The target was GrdX, a protein from Clostridia, and the sequence used may represent one domain of it.

Target sequence: MKTGEYTVITNNPYFLKEPVKGEIRYMNFPPMKILTEARDLIHKGYILITHPLVGGIKPNQTPYRTVILSAGPGPVDIDSVRVIGDSILIMEKFLKVKPIPPMADDIKKDLAFMDYTLIKEALESR

Starting nanobody (VHH): QVQLQESGGGSVQPGGSLTLSCAASGYTDSPNVMGWFRQAPGKENEGVAAINTIVDLPTYADSVKGRFTISRDNAKDTVYLRMNSLKPEDTAIYYCASEAPTLELDGEWEYWGQGTQVTVSS

Predicted starting complex, target first:
């Protein structure tokens, strides 16, 4: 279906509260799991719409990660495979230096809103 | 060690109200999802309500929508279930639970309380 063709893979609950276009697949998992779930869909022919590490915050300094894919499945997009693979390696490097710290709820709420806003603005400018 | 302690159960007449509380302790990082389940005599455990603690977003079973309200006290890691317009079919042991893979009322929840009895009878 053309309308709602985006698939949003996220551990950010703000997308449940204020959905964007597409199918929201919310998972209460760490950010790395979000990247590997997106990778599995990319290997089934989903295509990256947003860069998996978009944002101004280091990957190990936020508990939230959101990846937007085009509605799939379909032929495998080689560029998407390359970008998600590189993103996973980058995330692994940051997490090896320092794990994501525990955070107070108000900080988590702010980070969730920032992630949501960034993704929503990226989608709206397309 | 994570511990969940329910309180507030009891007996009420149909149409009455009760508020259940669940105090959580022992987390290194606060839970993202908390919720309530119930088990009536001879029935399987069923989800009643869940809340995402970061965005304060609730989910309810159809059987309790409009009658029950789940809420959270940010300062205490405490979740409440305010139950209004109680019916005999609401009679059950109510369990607090925390941490689930989604905000849906199914799936495997990681931590469970001991339960508190709610009885609604004429």
């Amino acid at each position: 279906m053309k309308t709602g063709e985006y698939t949003v893979i996220t551990n950010n609950p703000y997308f449940l509260k204020e959905p964007v276009k597409g199918e929201i697949r919310y998972m209460n998992f760490p950010p790395m799991k979000i990247l590997t779930e997106a990778r599995d869909l990319i290997h089934k022919g989903y295509i990256l719409i947003t860069h998996p590490l978009v944002g101004g915050i280091k990957p190990n300094q936020t508990p939230y990660r959101t990846v937007i894919l085009s509605a799939g499945p379909g032929p495998v997009d080689i560029d998407s495979v390359r970008v998600i693979g590189d993103s996973i390696l980058i995330m692994e490097k940051f997490l090896k230096v320092k794990p994501i710290p525990p955070m107070a709820d108000d900080i988590k709420k702010d980070l969730a809103f920032m992630d949501y806003t960034l993704i929503k603005e990226a989608l709206e400018s397309r | 060690q994570v511990q969940l302690q329910e309180s507030g159960g009891g007996s009420v007449q149909p149409g009455g109200s009760l508020t259940l509380s669940c105090a959580a302790s022992g987390y290194t990082d606060s839970p993202n999802v908390m919720g309530w389940f119930r088990q009536a005599p001879g029935k399987e455990n069923e989800g009643v309500a869940a809340i995402n603690t970061i965005v304060d977003l609730p989910t309810y079973a159809d059987s309790v929508k409009g009658r029950f309200t789940i809420s959270r006290d940010n300062a205490k890691d405490t979740v409440y279930l305010r139950m209004n317009s109680l019916k005999p079919e609401d009679t059950a042991i109510y369990y607090c639970a925390s941490e689930a893979p989604t905000l849906e009322l199914d799936g495997e929840w990681e931590y469970w309380g001991q339960g508190t009895q709610v009885t609604v009878s004429s």

Residues are numbered sequentially along each chain, not by an antibody scheme. All structures and outcomes here were computed, and none was checked by experiment.

The site had three parts. The binder's CDR2 lay against a target helix bearing Pro13, Tyr14, Leu16 and Lys17. CDR1 and CDR3 met at the target loop containing Asn28 and Phe29. CDR1, CDR2 and framework Arg72 also reached target Pro102 and the charged helix bearing Asp105, Lys108 and Lys109. Each candidate was built on the baseline, the best design so far, and compared with it.

## Candidate 1

The predicted interface for V55T/D56T/L57I was far worse than the baseline's, with no reliable pose. In CDR2, Val55 had packed against target Pro13 and Tyr14 and made a backbone hydrogen bond to Lys17. Leu57 had rested on target Leu16, while Asp56 had no stable partner. Added polarity or altered branching may have spoiled this nonpolar fit, but the substitutions were not separated.

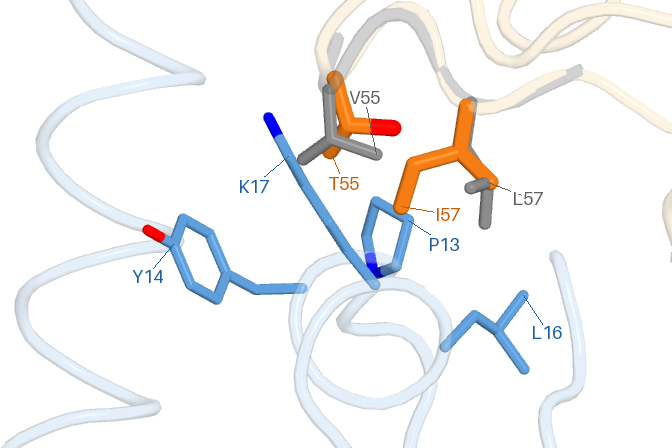
V55T and L57I overlaid on the earlier pose near target Pro13, Tyr14, Leu16 and Lys17, with old side chains gray, new ones orange and target residues blue. In every panel, a dashed line is a polar contact in that particular model; the description keeps to bonds found in a majority of the models.

## Candidate 2

In a word, the prediction for D29G/N32K was worse, and by a wide margin. No dependable pose emerged. In CDR1, Asp29 had packed on target Pro102 and formed a salt bridge with Lys108, and Asn32 had hydrogen-bonded to target Asn28. Removing an acid and adding a lysine plausibly suited the neighborhood of Lys108 poorly.

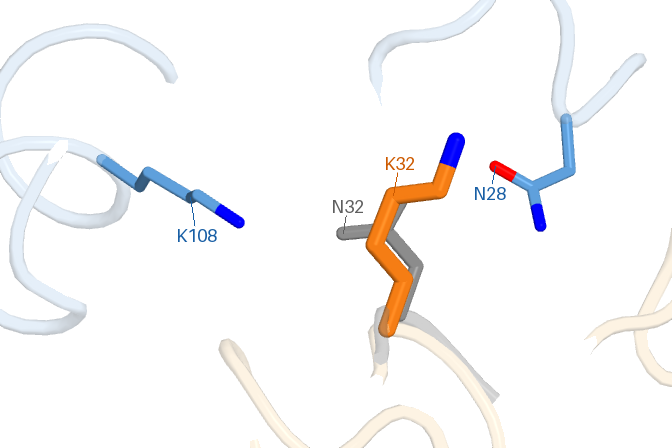
N32K overlaid on the earlier pose, with target Asn28 and Lys108.

## Candidate 3

The predicted effect of N52E/L103F/E110K on binding was positive, and it became the baseline. In CDR3, Phe103 kept leucine's contact with target Leu16 and also reached Tyr26. In CDR2, Glu52 packed on target Pro13 as asparagine had, and Ile54 gained a contact with target Asp105. Position 110 had no stable partner before or after. The larger aromatic side chain offered a plausible explanation, though it was not tested alone.

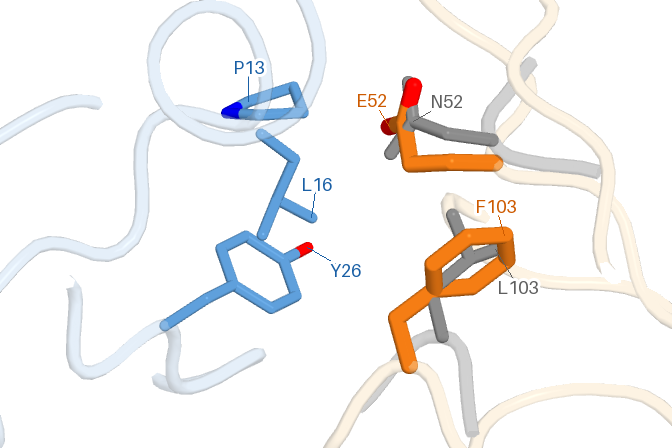
L103F and N52E with target Pro13, Leu16 and Tyr26.

## Candidate 4

If tested, D29S/I54D/P101Q would be expected to fall far behind the baseline. It could not be placed reliably on the target. The substitutions touched all three CDRs: Asp29 had paired with target Lys108, Ile54 had packed along Asp105, Lys108 and Lys109, and Pro101 had met Asn28 and Phe29. Any of them could have contributed.

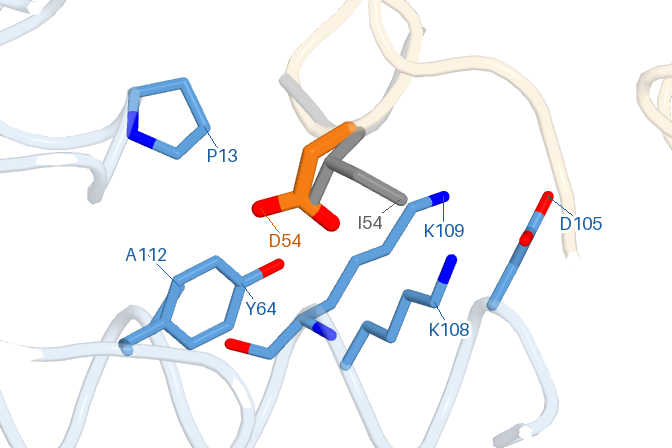
I54D overlaid on the earlier pose, with target Pro13, Tyr64, Asp105, Lys108 and Lys109.

## Candidate 5

The modelled interface for D29A/E99T was worse than the baseline's. Ala29 only grazed target Met103 and Asp105, giving up the Lys108 salt bridge and Pro102 packing. In CDR3, Thr99 lost glutamate's hydrogen bond to target Asn28.

The binder shifted, losing Asn32's bond to target Asn28 and the contacts of Ile54 and Arg72 with target Asp105. New hydrogen bonds from binder Ser30 to Asp105 and from binder Pro101's backbone to Lys108 apparently did not compensate.

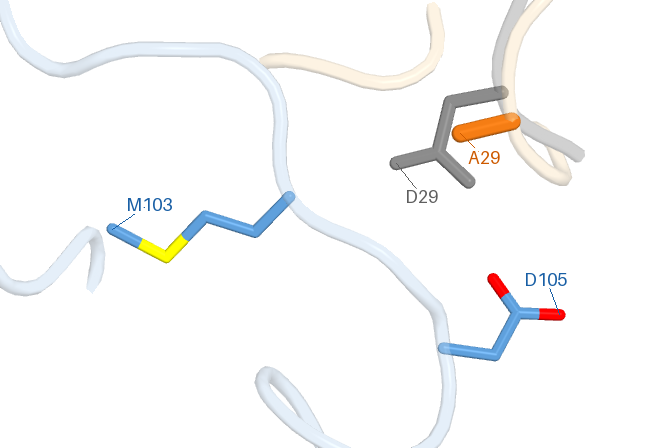
D29A with target Met103 and Asp105, the old binder overlaid on the new pose.

## Candidate 6

The computed verdict on S30G/E108D was better, and both substitutions were carried forward. In the baseline, CDR1 Ser30 had only brushed target Asp105 and Lys108, and Gly30 brushed just Lys108. Binder position 108, in CDR3, had no stable contact with either acid, and binder Pro101 lost its packing on target Phe29. These contacts did not explain the gain.

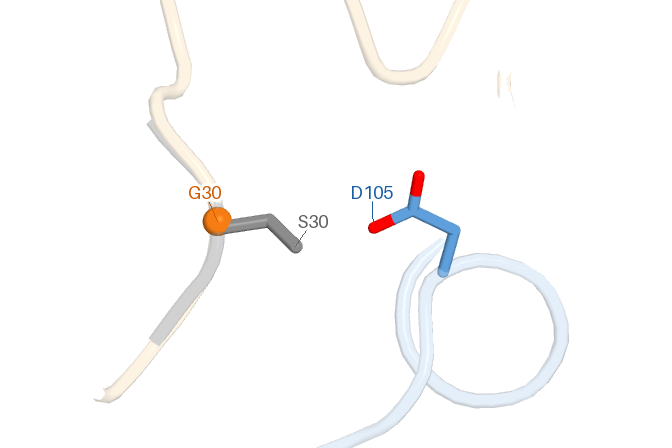
S30G beside target Asp105.

## Candidate 7

The predicted effect of A100G/P101R on binding was neutral, so the baseline stayed. Both CDR3 positions kept their backbone hydrogen bonds to target Asn28, and Arg101 added packing on Phe29. Bonds made through the main chain can survive a change of side chain, which probably explained the tolerance.

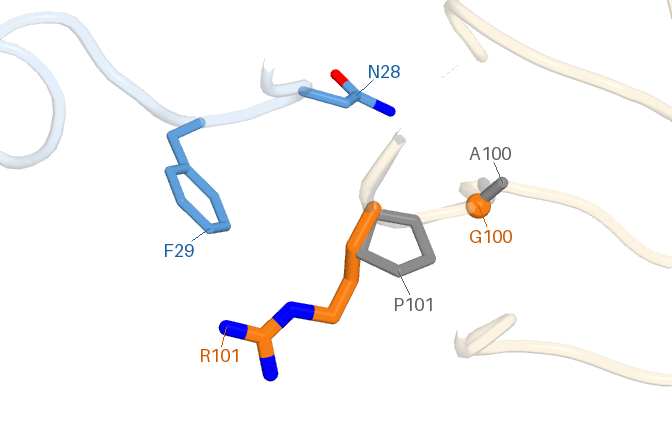
P101R and A100G with target Asn28 and Phe29.

## Candidate 8

E52W/A100Q/F103T was expected to come out far behind the baseline, and it yielded no credible pose. Glu52 had packed on target Pro13, Ala100 had bonded to Asn28 through its backbone, and Phe103 had covered Leu16 and Tyr26. Crowding at 52 or 100, or loss of the aromatic ring at 103, could each have been responsible.

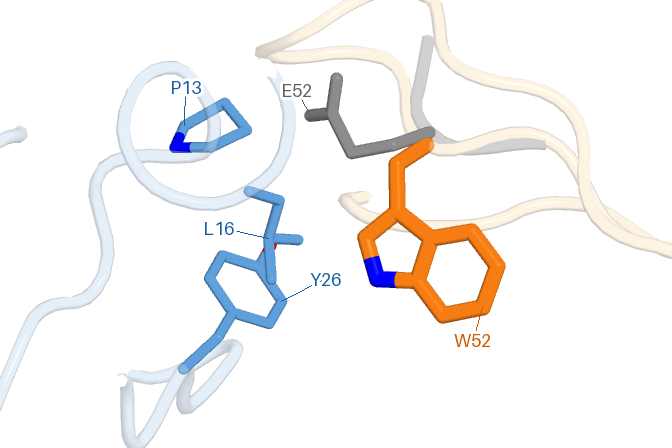
E52W overlaid on the earlier pose, with target Pro13, Leu16 and Tyr26.

## Candidate 9

The predicted interface for P101R alone was about equal to the baseline's, and it was not adopted. Arg101 again kept the backbone-to-backbone bond with target Asn28 and packed on Phe29. The proline ring therefore seemed dispensable, and the added contact brought no evident benefit.

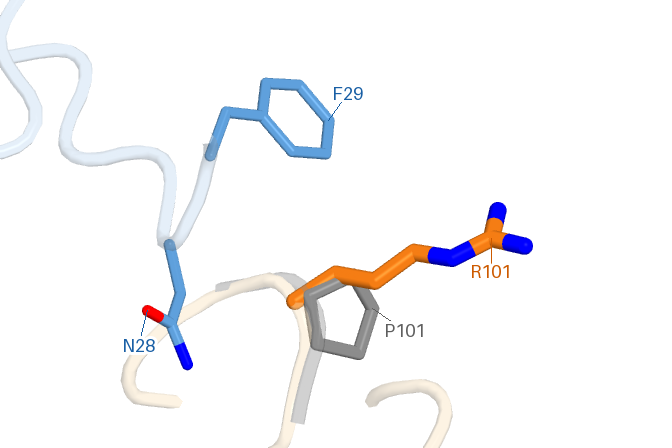
P101R with target Asn28 and Phe29.

## Candidate 10

The prediction for G30A/N32A came down to one word, worse. Ala30 touched target Asp105 and Lys108 only lightly, little changed from glycine. Ala32 had no amide with which to hydrogen-bond to target Asn28. That lost bond seemed the likelier cause, although the pair was not split.

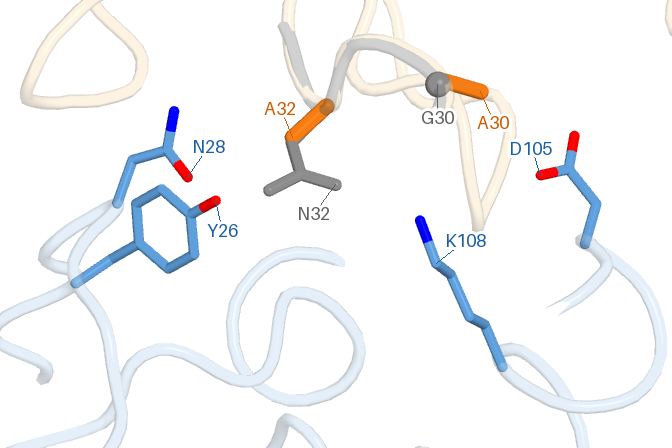
N32A and G30A with target Tyr26, Asn28, Asp105 and Lys108.

## Candidate 11

The modelled effect of T28Y/D29L on binding was strongly negative. In CDR1, Tyr28 packed on target Pro102 as threonine had. Leu29 also kept that packing, but a backbone hydrogen bond to target Lys108 replaced the salt bridge. At target Asn28, binder Asn32 gained packing while Glu99 lost its hydrogen bond. Nonpolar contact appeared to be a poor exchange for these polar interactions.

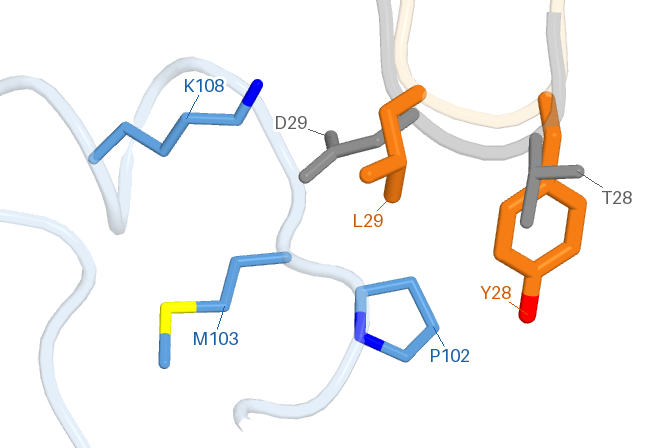
D29L and T28Y with target Pro102, Met103 and Lys108.

## Candidate 12

If tested, V33I would be expected to finish ahead of the baseline, and it became the new one. CDR1 Val33 had only skimmed target Tyr26 and Asn28, whereas Ile33 packed against Asn28. Binder Pro101 also regained its contact with target Phe29. One extra carbon probably filled a small gap while preserving valine's branched, nonpolar character.

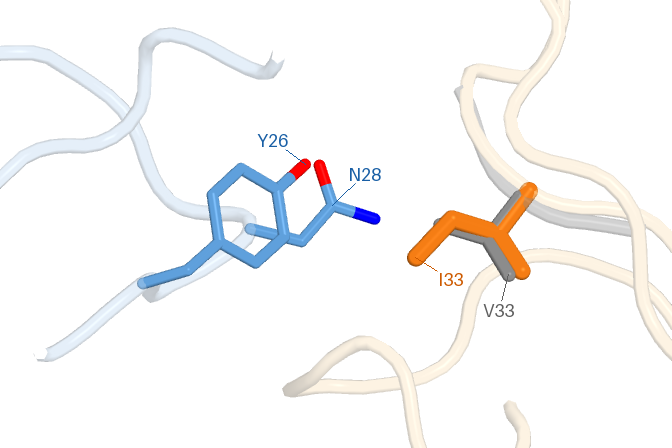
V33I with target Tyr26 and Asn28.

## Candidate 13

The computed interface for I54E/P101Q was far worse than the baseline's, with no trustworthy pose. Ile54 had been packing on target Pro13 as well as Asp105, Lys108 and Lys109, bridging the two helices. Pro101 had contacted target Asn28 and Phe29. Since position 101 had accepted arginine, the acid at 54 was the stronger suspect, though glutamine was not cleared.

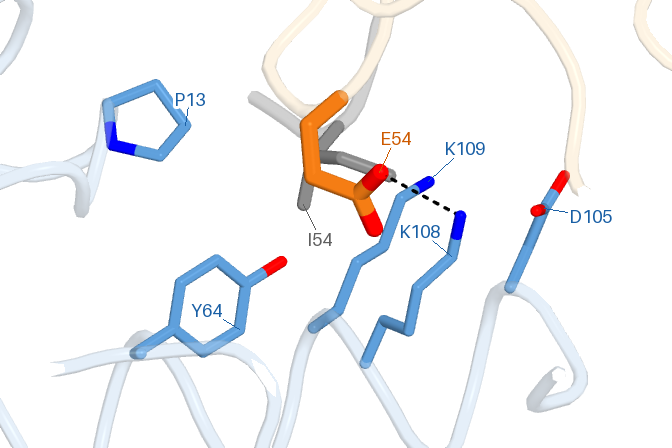
I54E with target Pro13, Tyr64, Asp105, Lys108 and Lys109.

## Candidate 14

Summed up, the prediction for I54D alone was much worse. Asp54 formed a salt bridge with target Lys108 and a hydrogen bond to Tyr64, but lost isoleucine's packing across both helices. Binder Lys76 packed and paired with target Asp105 while coming close to the like-charged Lys108.

Despite its charged surroundings, position 54 seemed to need a hydrophobic side chain. Lysines have long nonpolar stems to pack against, and burying an acid can cost more than a salt bridge returns.

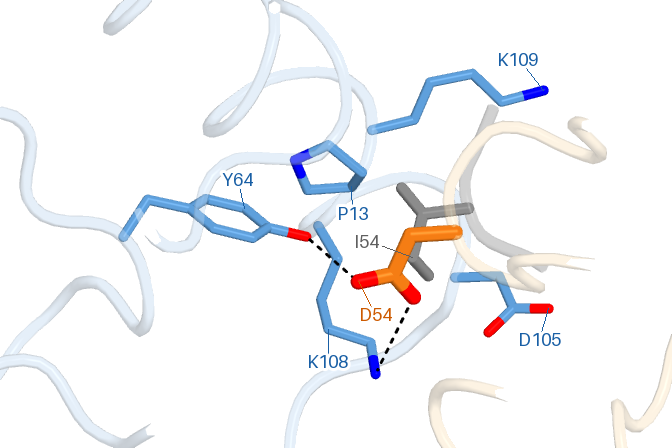
I54D with target Pro13, Tyr64, Asp105, Lys108 and Lys109.

## Candidate 15

The predicted effect of E99T on binding was strongly negative. Threonine, shorter and uncharged, lost the hydrogen bond to target Asn28, and the binder moved. Ile33 came off target Asn28, Ile54 came off Pro13, and Val55 lost its backbone bond to Lys17. These losses from one substitution suggested that Glu99 helped hold the whole binder in position.

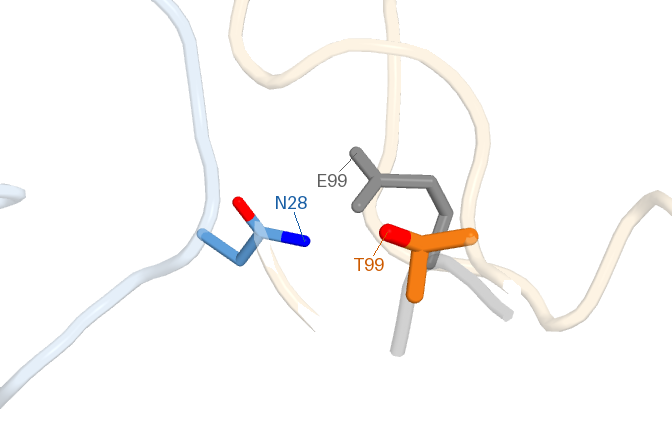
E99T beside target Asn28.

## Candidate 16

N32M was expected to come out behind the baseline. Met32 gave up the hydrogen bond to target Asn28 and made only glancing contact with Asn28, Tyr64 and Lys108. Binder Ile54 and Pro101 also lost their packing on target Pro13 and Phe29, respectively. Together with the alanine and lysine candidates, this pointed to a preference for a compact hydrogen-bonding side chain.

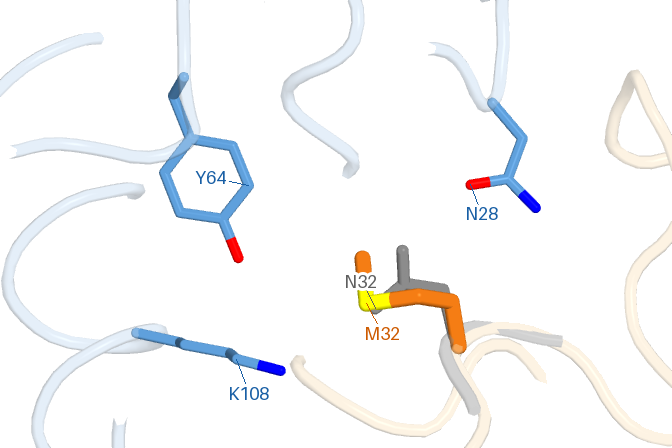
N32M with target Asn28, Tyr64 and Lys108.

## Candidate 17

The modelled interface for D56W/E99H was far worse than the baseline's. Asp56 had grazed target Lys109, and Trp56 found no stable partner. His99 failed to keep the bond to target Asn28, while binder Ile54 lost target Pro13 and Phe103 lost Tyr26. As with threonine, being polar did not seem enough to replace Glu99, although the tryptophan may also have mattered.

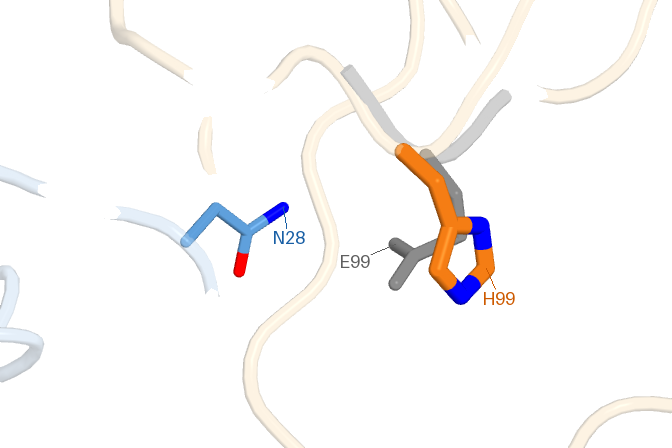
E99H beside target Asn28.

## Candidate 18

In a word, the prediction for T28R/G30F was neutral, and the baseline was kept. Arg28 packed on target Pro102, which threonine had only brushed in this baseline. Phe30 made slight contact with target Asp105 and Lys108, and binder Asn32 gained a hydrogen bond to Lys108. These CDR1 positions appeared to have room for bulk without profiting from it.

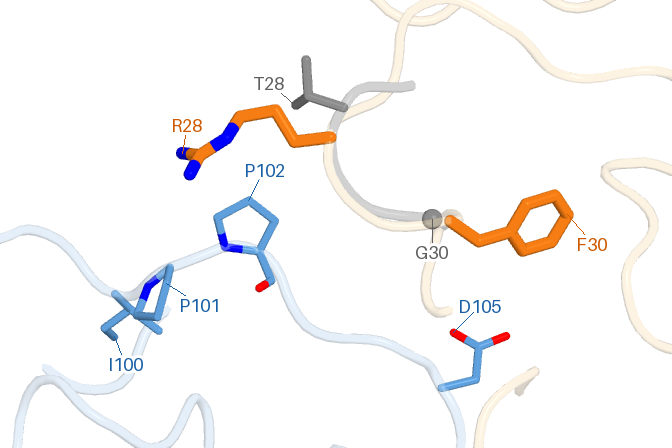
T28R and G30F with target Ile100, Pro101, Pro102 and Asp105.

## The resulting design

The best design was candidate 12, which carried S30G/V33I/N52E/L103F/E108D/E110K. Its interface was modelled with confidence and predicted to be far better than the starting one. Only V33I had been tested alone among these substitutions.

Final sequence: QVQLQESGGGSVQPGGSLTLSCAASGYTDGPNIMGWFRQAPGKENEGVAAIETIVDLPTYADSVKGRFTISRDNAKDTVYLRMNSLKPEDTAIYYCASEAPTFELDGDWKYWGQGTQVTVSS

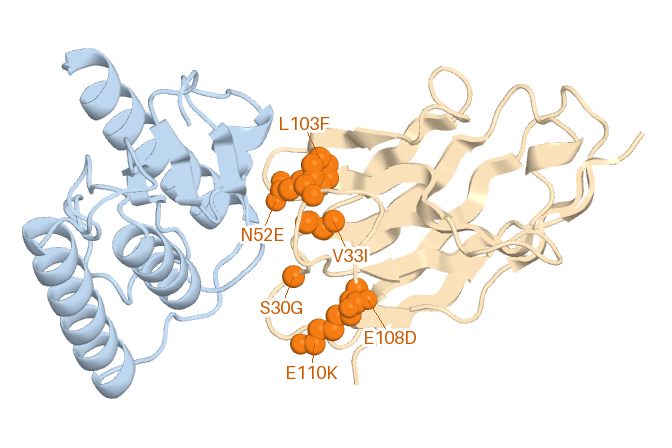
The whole final complex, with the target pale blue, the binder pale orange and side chains that differ from the start as orange spheres.

## What the predictions favored

Around target Asn28, the predictions favored hydrogen bonds from binder Asn32 and Glu99 and from the backbone at 100 and 101, with Ile33 packed alongside. Every candidate that replaced Asn32 or Glu99 fell behind.

At the charged helix, they favored Asp29 paired with target Lys108 and hydrophobic Ile54 reaching across to Pro13. Asp29 was never replaced alone, but every candidate lacking it fared worse. Arg72, never varied, paired with target Asp105.

Over target Pro13 through Lys17 and nearby Tyr26, the favored design placed nonpolar Val55, Leu57 and aromatic Phe103, with Glu52 against Pro13. Evidence for these came only from combined substitutions.

Binder positions 28, 30, 100 and 101 tolerated some changes, but extra contacts there brought no predicted gain. The changes to avoid were an acid at 54, even with a lysine available to pair with it, and the loss of the polar side chains at 29, 32 and 99.